Nanobody substitutions against a Rickettsia AsnC/Lrp domain protein

The target is the transcription regulator AsnC/Lrp ligand binding domain-containing protein from Rickettsia.

Target sequence: MKKKENEQIYKTAFQGLSYIVIRFKKIDFDIILPFIKKFINLDKSCVHIYTDSFLVNIAIMIPELREKVIPFLKKTKSPYLKEIQALNH

Starting nanobody, numbered sequentially along the chain: QVQLVESGGGLVQAGDSLRLSCAASGRTSSLQRMGWFRQAPGKERERVASIVLSSGTTDYADSVKGRFTISRDNAKRTLYLQMNTLKPEDTAVYYCAALDVFLNDYWGQGTQVTVSS

Predicted starting complex, target first:
């Protein structure tokens, strides 16, 4: 019950944040960092995918944050990691 | 907005092969990832395989590595799962899933795969 409700809240939050990143190409990384750290280690299939996809959106859309995001993509074992690293040369 | 329809499930014997198909229609241009999930009776839904649509990079659950292959046909907007060396523990309902860039997810209705010993 609580686990399922928390998962829906995480999904909605990541959806909203990803819309902001894609639409405005800006985000205050220091403000969202505690949120990222809280959820990045959760061993849930849905939360893991949404966390990874949100980080990928940041790395693609906001080049100045790319180096800050890469360590987290390593933790998620992101299938985008090589593609994102290639954007840095 | 995106519709996913699975096909190709059935009853087979251990050691057999089976290919699942997933036809995608609708607003598919914004899709970021696709994949296959499965759910056996009394168990949680688990990821089987996924593919990144931009690069073709694939990922597999440990339980299916070397036996299952995910692929897609971009022209027909179809995702495939080739399942070789099937085992009774592969018995489940298999779901096609997709995720768009805004993190909306889409799911098919599922197709039953039953592997008898």
């Amino acid at each position: 019950m609580k686990k399922k409700e928390n998962e829906q809240i995480y999904k909605t939050a990541f959806q909203g944040l990803s819309y902001i990143v894609i639409r405005f190409k800006k985000i205050d990384f220091d403000i969202i960092l505690p949120f990222i750290k809280k959820f990045i280690n959760l061993d849930k299939s849905c939360v893991h995918i949404y966390t990874d996809s949100f980080l990928v959106n940041i790395a693609i859309m906001i080049p100045e944050l790319r180096e800050k995001v890469i360590p987290f993509l390593k933790k998620t074992k992101s299938p985008y990691l090589k593609e994102i690293q290639a954007l840095n040369h | 907005q995106v519709q996913l329809v699975e096909s190709g499930g059935g009853l087979v014997q251990a050691g057999d092969s089976l290919r699942l198909s997933c036809a995608a229609s609708g607003r598919t241009s914004s899709l970021q990832r696709m994949g296959w999930f499965r759910q056996a009776p009394g168990k949680e839904r688990e990821r089987v395989a996924s593919i990144v649509l931009s690069s073709g990079t694939t990922d597999y659950a440990d339980s299916v590595k070397g036996r299952f292959t995910i692929s897609r046909d971009n022209a027909k907007r179809t995702l495939y799962l080739q399942m070789n060396t099937l085992k009774p523990e592969d018995t489940a309902v298999y779901y096609c899933a997709a995720l768009d860039v805004f993190l909306n997810d889409y799911w098919g209705q599922g197709t039953q795969v039953t592997v008898s010993s």

Every structure and effect described here comes from computational prediction, and none is measured.

1. Binder Leu103 in CDR3 sits among target Phe14, Gln15, Ser18, Tyr50 and Ser53, with a backbone hydrogen bond to Gln15. What does Leu103Met do?

Prediction: Binding is weaker, so the starting design remains the parent sequence. Methionine keeps the backbone bond and reaches target Phe54 but leaves Ser18, while binder Leu99 loses contact with Tyr50. Branched leucine may fit this pocket better than a flexible, unbranched chain.

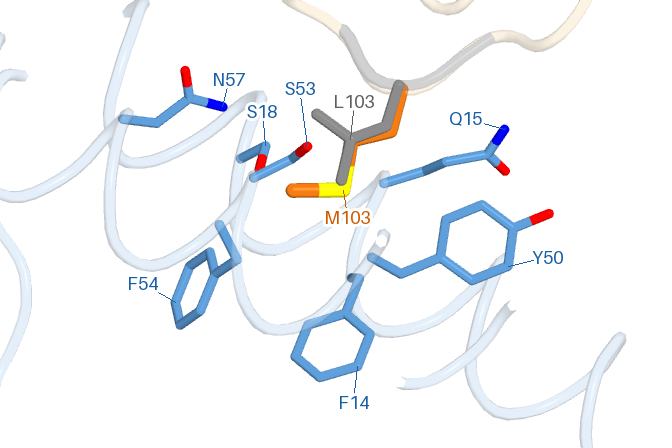
Leu103Met near target Phe14, Ser18, Tyr50 and Phe54, with the old side chain gray, the new one orange and target residues blue. Each close-up shows one of several predicted models, with close polar atoms joined by dashes; some don't hold up in repeat predictions, and the text doesn't count them.

2. Binder Ser55 in CDR2 only grazes target Glu83, while Leu103 occupies the pocket beside Phe14 and Tyr50. How do Ser55Tyr and Leu103Tyr fare together?

Prediction: The design scores far below the parent sequence and is dropped. The model cannot place it confidently on the target. Tyrosine may be too bulky for the pocket, though the substitution at 55 could also be responsible.

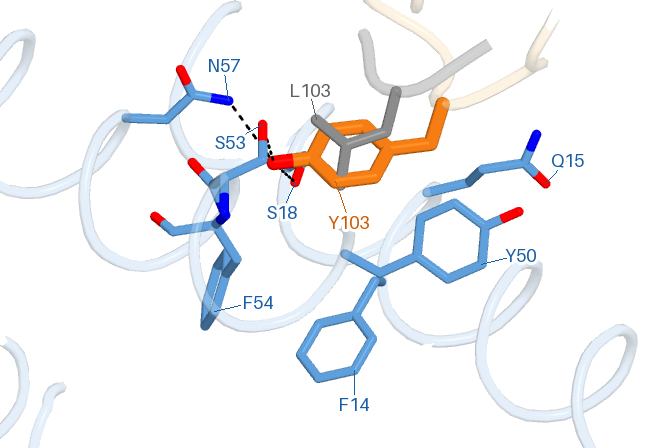
Leu103Tyr with target Phe14, Gln15, Ser18 and Tyr50.

3. Binder Val52 in CDR2 rests against target Pro79 and Tyr80. Asp105 in CDR3 forms a salt bridge with target Lys11 and a hydrogen bond with Tyr50. What follows from Val52Leu plus Asp105Phe?

Prediction: The modelled interface deteriorates sharply, leaving no reliable binding geometry, and neither substitution is kept. Phenylalanine cannot reproduce either polar interaction of aspartate, and leucine may crowd the Pro79 patch.

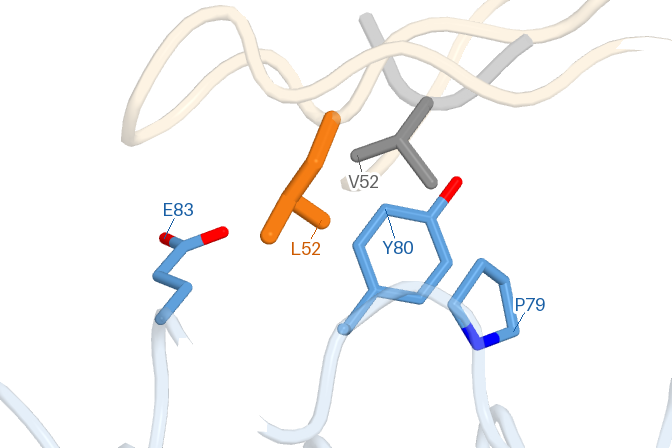
Val52Leu beside target Pro79, Tyr80 and Glu83.

4. Binder Arg33 in CDR1 makes a salt bridge with target Asp52, hydrogen-bonds to Ser53 and lies against Tyr80. Thr57 in CDR2 touches target Pro79. What is the effect of Arg33Asp with Thr57Val?

Prediction: The pair is computed to be unfavorable and is discarded. Val57 still touches Pro79, and Asp33 contacts and hydrogen-bonds to Tyr80, but its position no longer links to Asp52 or Ser53. Elsewhere, binder Gln32 loses its bond to Ser53 and Leu103 leaves Tyr50. Placing a negative charge near Asp52 plausibly costs more than a new salt bridge from binder Glu44 to target Lys3 returns.

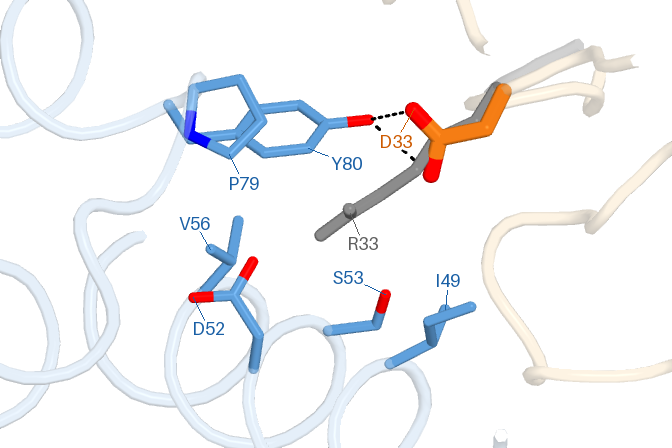
Arg33Asp with target Asp52, Ser53 and Tyr80.

5. Binder Leu99 in CDR3 leans on target Tyr50. How does Leu99Tyr compare?

Prediction: This substitution is predicted to strengthen binding, and it enters the parent sequence. Tyr99 contacts both Ile49 and Tyr50, suggesting that the broad ring covers this hydrophobic surface more fully. Binder Arg33 now also touches target Pro79, and framework Phe37 and Glu44 meet target Cys46 and Lys3, respectively. The gain comes despite binder Gln32 losing its bonds to Ser53 and Tyr80 and its packing against Tyr80.

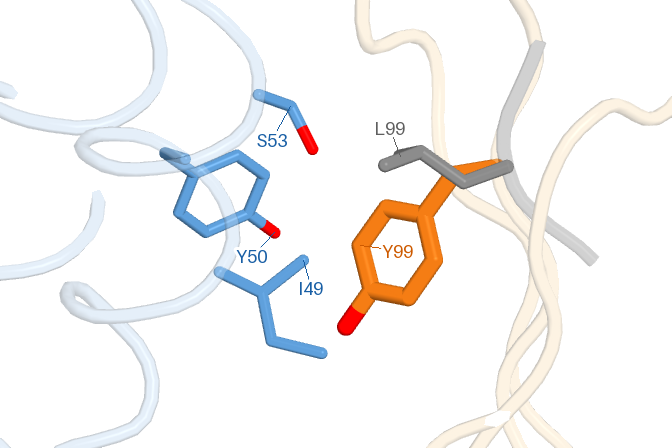
Leu99Tyr next to target Ile49, Tyr50 and Ser53.

6. Binder Phe102 in CDR3 lies against target Tyr19 and Ile22. What happens with Phe102Pro?

Prediction: Binding is much weaker, with no dependable placement of the nanobody, so Phe102 stays. Proline removes the aromatic surface and restricts the backbone. Either could matter, since the flanking residues, 101 and 103, both hydrogen-bond to the target through their backbones.

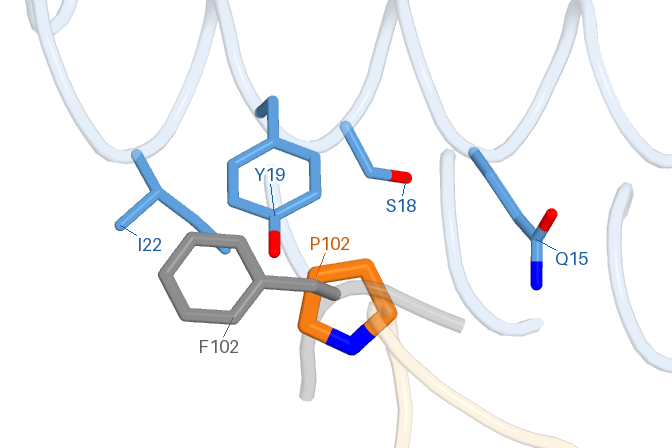
Phe102Pro with target Gln15, Ser18, Tyr19 and Ile22.

7. Binder Thr58 in CDR2 makes only glancing contact with target Pro79. Val101 in CDR3 touches target Ile22 and forms a backbone hydrogen bond with Asn57. What do Thr58Phe and Val101Leu do together?

Prediction: The modelled interface improves, and both are carried forward. Phe58 remains marginal and Leu101 keeps valine's partners, while binder Thr57 gains a hydrogen bond to the backbone of Pro79. A small shift in CDR2 or a closer fit against Ile22 might help, but the contacts do not single out either substitution.

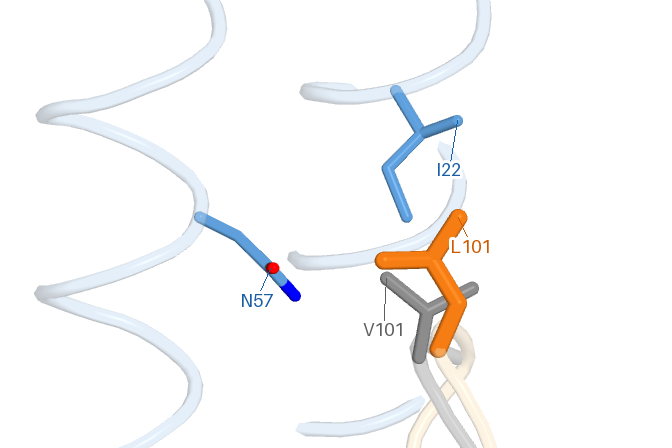
Val101Leu beside target Ile22 and Asn57.

8. Binder Thr57 now both touches target Pro79 and bonds to its backbone. Leu103 contacts target Phe14, Ser18, Tyr50, Ser53 and Phe54, retaining its backbone bond to Gln15. How does the design respond to Thr57Asp and Leu103Ser?

Prediction: It scores well below the parent sequence, which is retained. No trustworthy complex emerges. Serine would leave much of the aromatic-lined pocket empty, and aspartate normally cannot donate a hydrogen bond to a backbone carbonyl as threonine can, so either may contribute.

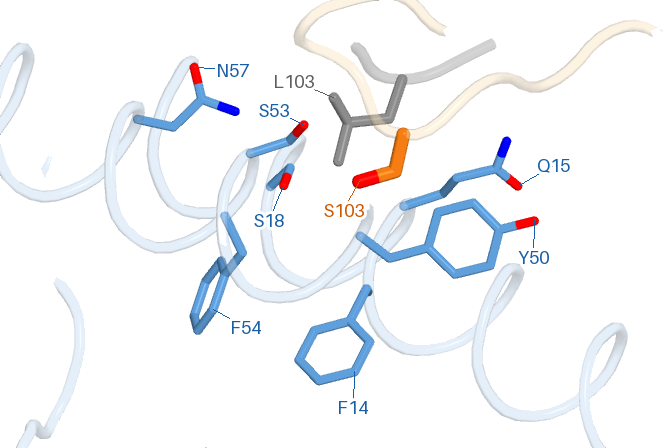
Leu103Ser among target Phe14, Ser18, Tyr50 and Phe54.

9. Binder Arg33 lies against target Ile49, Pro79 and Tyr80 while bonding to Asp52 and Ser53. Tyr99 covers target Ile49 and Tyr50. What is expected from Arg33Tyr with Tyr99Leu?

Prediction: The combination is computed to be strongly unfavorable and is set aside, its position on the target uncertain. Returning to Leu99 undoes the gain of round 5, but earlier designs dock with that leucine. Suspicion therefore falls mainly on Tyr33, which cannot form the salt bridge with Asp52.

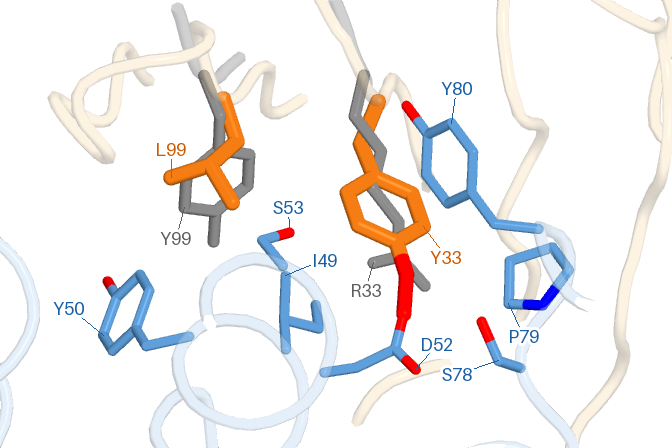
Arg33Tyr and Tyr99Leu with target Ile49, Tyr50, Asp52 and Tyr80.

10. Binder Val52 still meets target Pro79 and Tyr80, and Leu103 sits among target Phe14, Tyr50 and Phe54. What comes of Val52Leu paired with Leu103His?

Prediction: Binding is far weaker, and the parent sequence stands. The model settles on no convincing arrangement. A polar, rigid histidine ring may suit the pocket poorly, but Val52Leu also appears in the steep decline of round 3, so the cause is ambiguous.

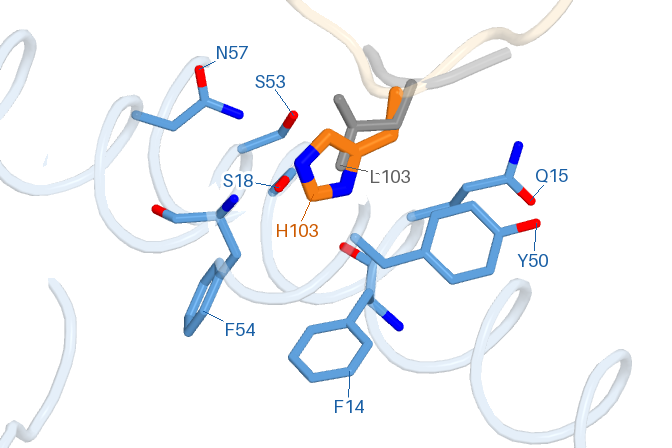
Leu103His near target Phe14, Gln15, Tyr50 and Phe54.

11. Binder Asp59 in CDR2 touches target Pro79, and Asp105 bonds to target Lys11 and Tyr50. What if Asp59Ile and Asp105Val make both hydrophobic?

Prediction: The modelled interface deteriorates severely, with no credible docking, and both aspartates are retained. As in round 3, target Lys11 is deprived of its charged partner. The repetition suggests that Asp105 matters, although it is never changed alone.

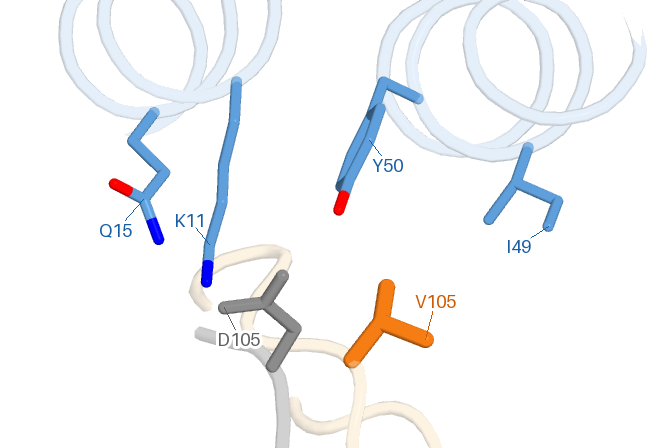
Asp105Val with target Lys11, Gln15, Ile49 and Tyr50.

12. Binder Phe58 just brushes target Pro79, while Leu103 is enclosed by target residues including Ser18, Tyr50 and Phe54. How do Phe58Leu and Leu103Phe fare?

Prediction: They are predicted to weaken binding greatly and are not adopted. The complex is too uncertain for its contacts to be read. Position 58 is peripheral, making Phe103 the likelier cause. Together with the methionine result, this suggests that the pocket needs a particular shape as well as hydrophobicity.

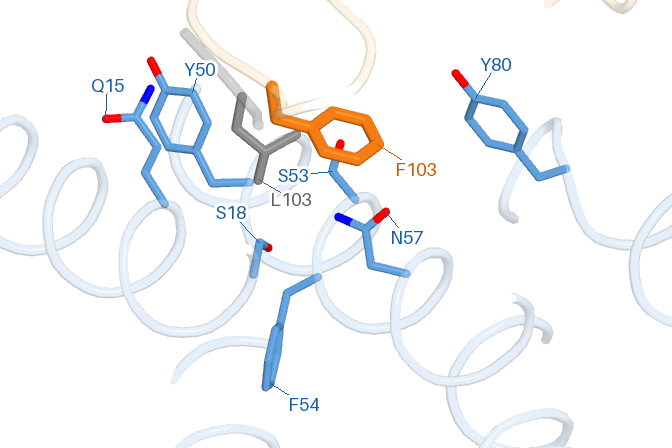
Leu103Phe among target Ser18, Tyr50, Ser53 and Phe54.

13. Binder Gln32 in CDR1 now has only a faint contact with target Tyr80. Leu101 touches target Ile22, with its backbone bonded to Asn57. What do Gln32Arg and Leu101Arg bring?

Prediction: Binding is stronger, and both join the parent sequence. Arg32 lies against Tyr80 and hydrogen-bonds to Tyr80, Asn57 and the backbone of Ser53. Arg101 preserves leucine's contacts. Binder Leu103 regains packing against target Gln15, while framework Arg47 loses a salt bridge with target Asp43. The reach and hydrogen-bond donors of Arg32 offer a plausible explanation, though its contribution is not isolated.

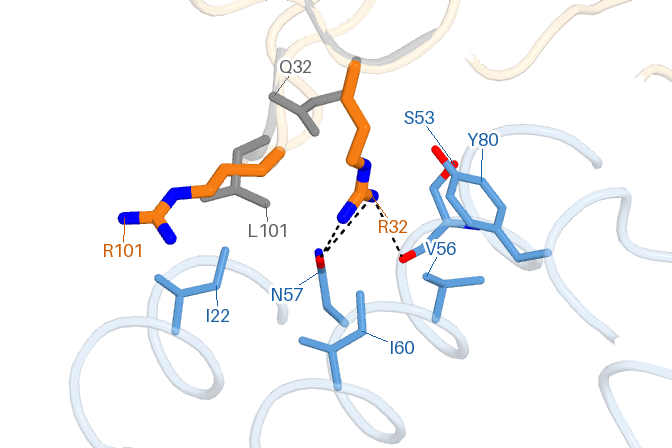
Gln32Arg and Leu101Arg with target Ile22, Ser53, Asn57 and Tyr80.

14. Binder Val52 contacts target Pro79 and Tyr80, while Arg101 contacts Ile22 and bonds to Asn57 through its backbone. What results from Val52Ser with Arg101Glu?

Prediction: The design scores below the parent sequence and is not kept. Ser52 retains Tyr80 but loses Pro79, whereas Glu101 keeps arginine's partners. Binder Arg32 now bonds to Tyr80 through the backbone instead, Ser54 gains a hydrogen bond to target Glu83, and Leu103 leaves Phe54. Reduced hydrophobic packing may explain the decline, but the charge reversal could also contribute.

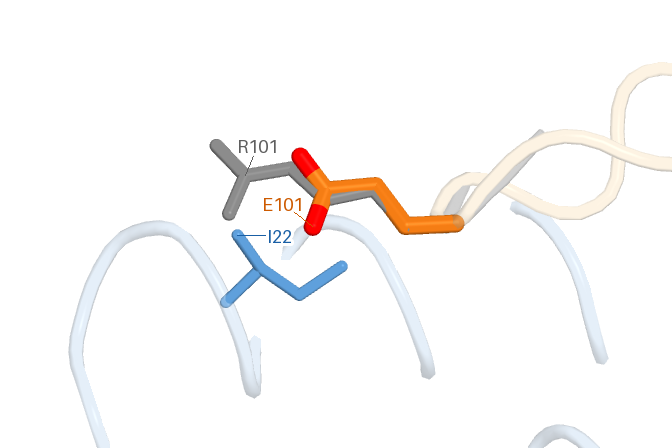
Arg101Glu beside target Ile22.

15. Binder Arg32 bonds to target Ser53, Asn57 and Tyr80, and Asp59 rests on target Pro79. What is the effect of Arg32Leu plus Asp59Phe?

Prediction: The pair is computed to be highly unfavorable, yields no well-defined complex and is discarded. Leucine cannot make arginine's side-chain hydrogen bonds. However, earlier designs dock with little contact from position 32, so a hydrophobic residue at 59, also present in round 11, may share responsibility.

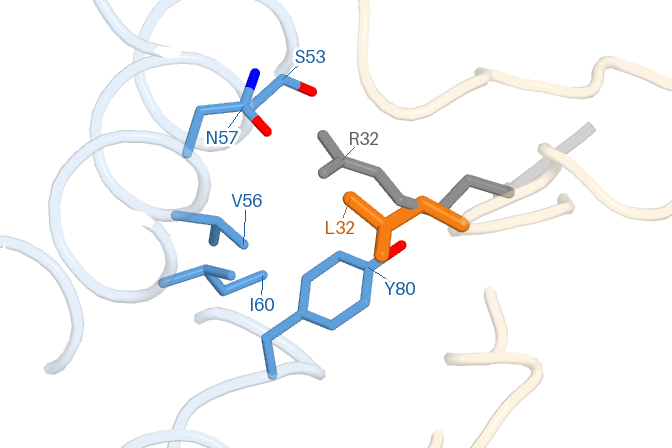
Arg32Leu near target Ser53, Val56, Asn57 and Tyr80.

16. Binder Arg33 pairs with target Asp52, bonds to Ser53 and touches Ile49, Pro79 and Tyr80. Phe58 remains at the fringe of target Pro79. How do Arg33Tyr and Phe58Asn compare with the parent sequence?

Prediction: Binding is much weaker, the docking is unresolved and neither is retained. This echoes round 9 and again implicates Tyr33, though only in combination. Since the design with Asp33 still docks, the ring's bulk may matter in addition to the lost salt bridge.

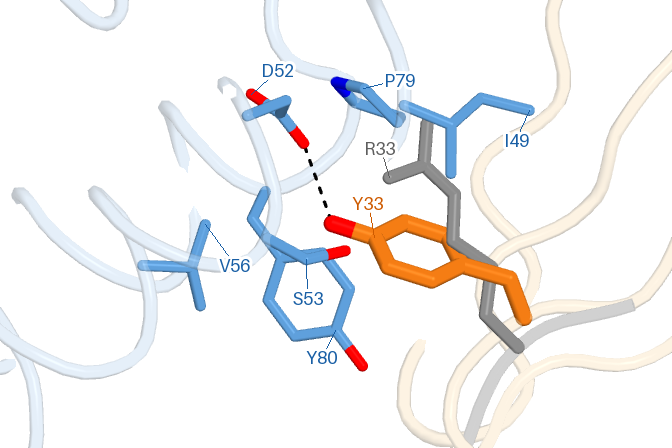
Arg33Tyr with target Ile49, Asp52, Ser53 and Tyr80.

The best design overall comes from round 13 and carries Gln32Arg, Thr58Phe, Leu99Tyr and Val101Arg relative to the start. It scores far above the starting nanobody, and its interface is predicted with confidence.

Final sequence: QVQLVESGGGLVQAGDSLRLSCAASGRTSSLRRMGWFRQAPGKERERVASIVLSSGTFDYADSVKGRFTISRDNAKRTLYLQMNTLKPEDTAVYYCAAYDRFLNDYWGQGTQVTVSS

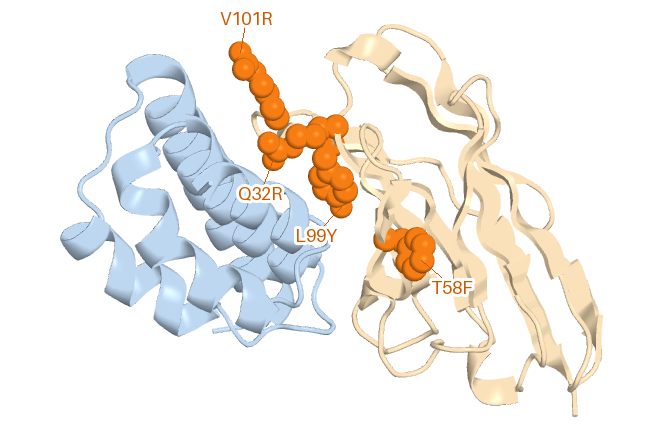
The final complex, with the target pale blue, the binder pale orange and side chains that differ from the start shown as orange spheres.

For this target, the predictions favor a CDR3 with leucine at 103 in the Phe14, Tyr50 and Phe54 pocket, phenylalanine at 102 against Tyr19 and Ile22, and tyrosine at 99 over Ile49 and Tyr50. Each of these preferences has support from a single substitution. Binder position 101 is more accommodating, keeping its contacts with hydrophobic or charged side chains.

Paired substitutions suggest that the predictions also favor binder Arg33 opposite target Asp52, binder Asp105 opposite target Lys11, and a long hydrogen-bond donor such as arginine at 32, reaching target Ser53, Asn57 and Tyr80. Around target Pro79, the best model uses compact Val52, hydrogen-bonding Thr57 and Asp59. Its framework residues Phe37 and 44 to 47 add contacts, chiefly along target Asp43 to Ile49, but are not varied.

The predictions argue against proline at binder position 102 and methionine at 103. With less certainty, they discourage rings or small polar residues at 103, acidic or aromatic residues at 33, leucine or serine at 52, and hydrophobic replacements at 32, 59 and 105.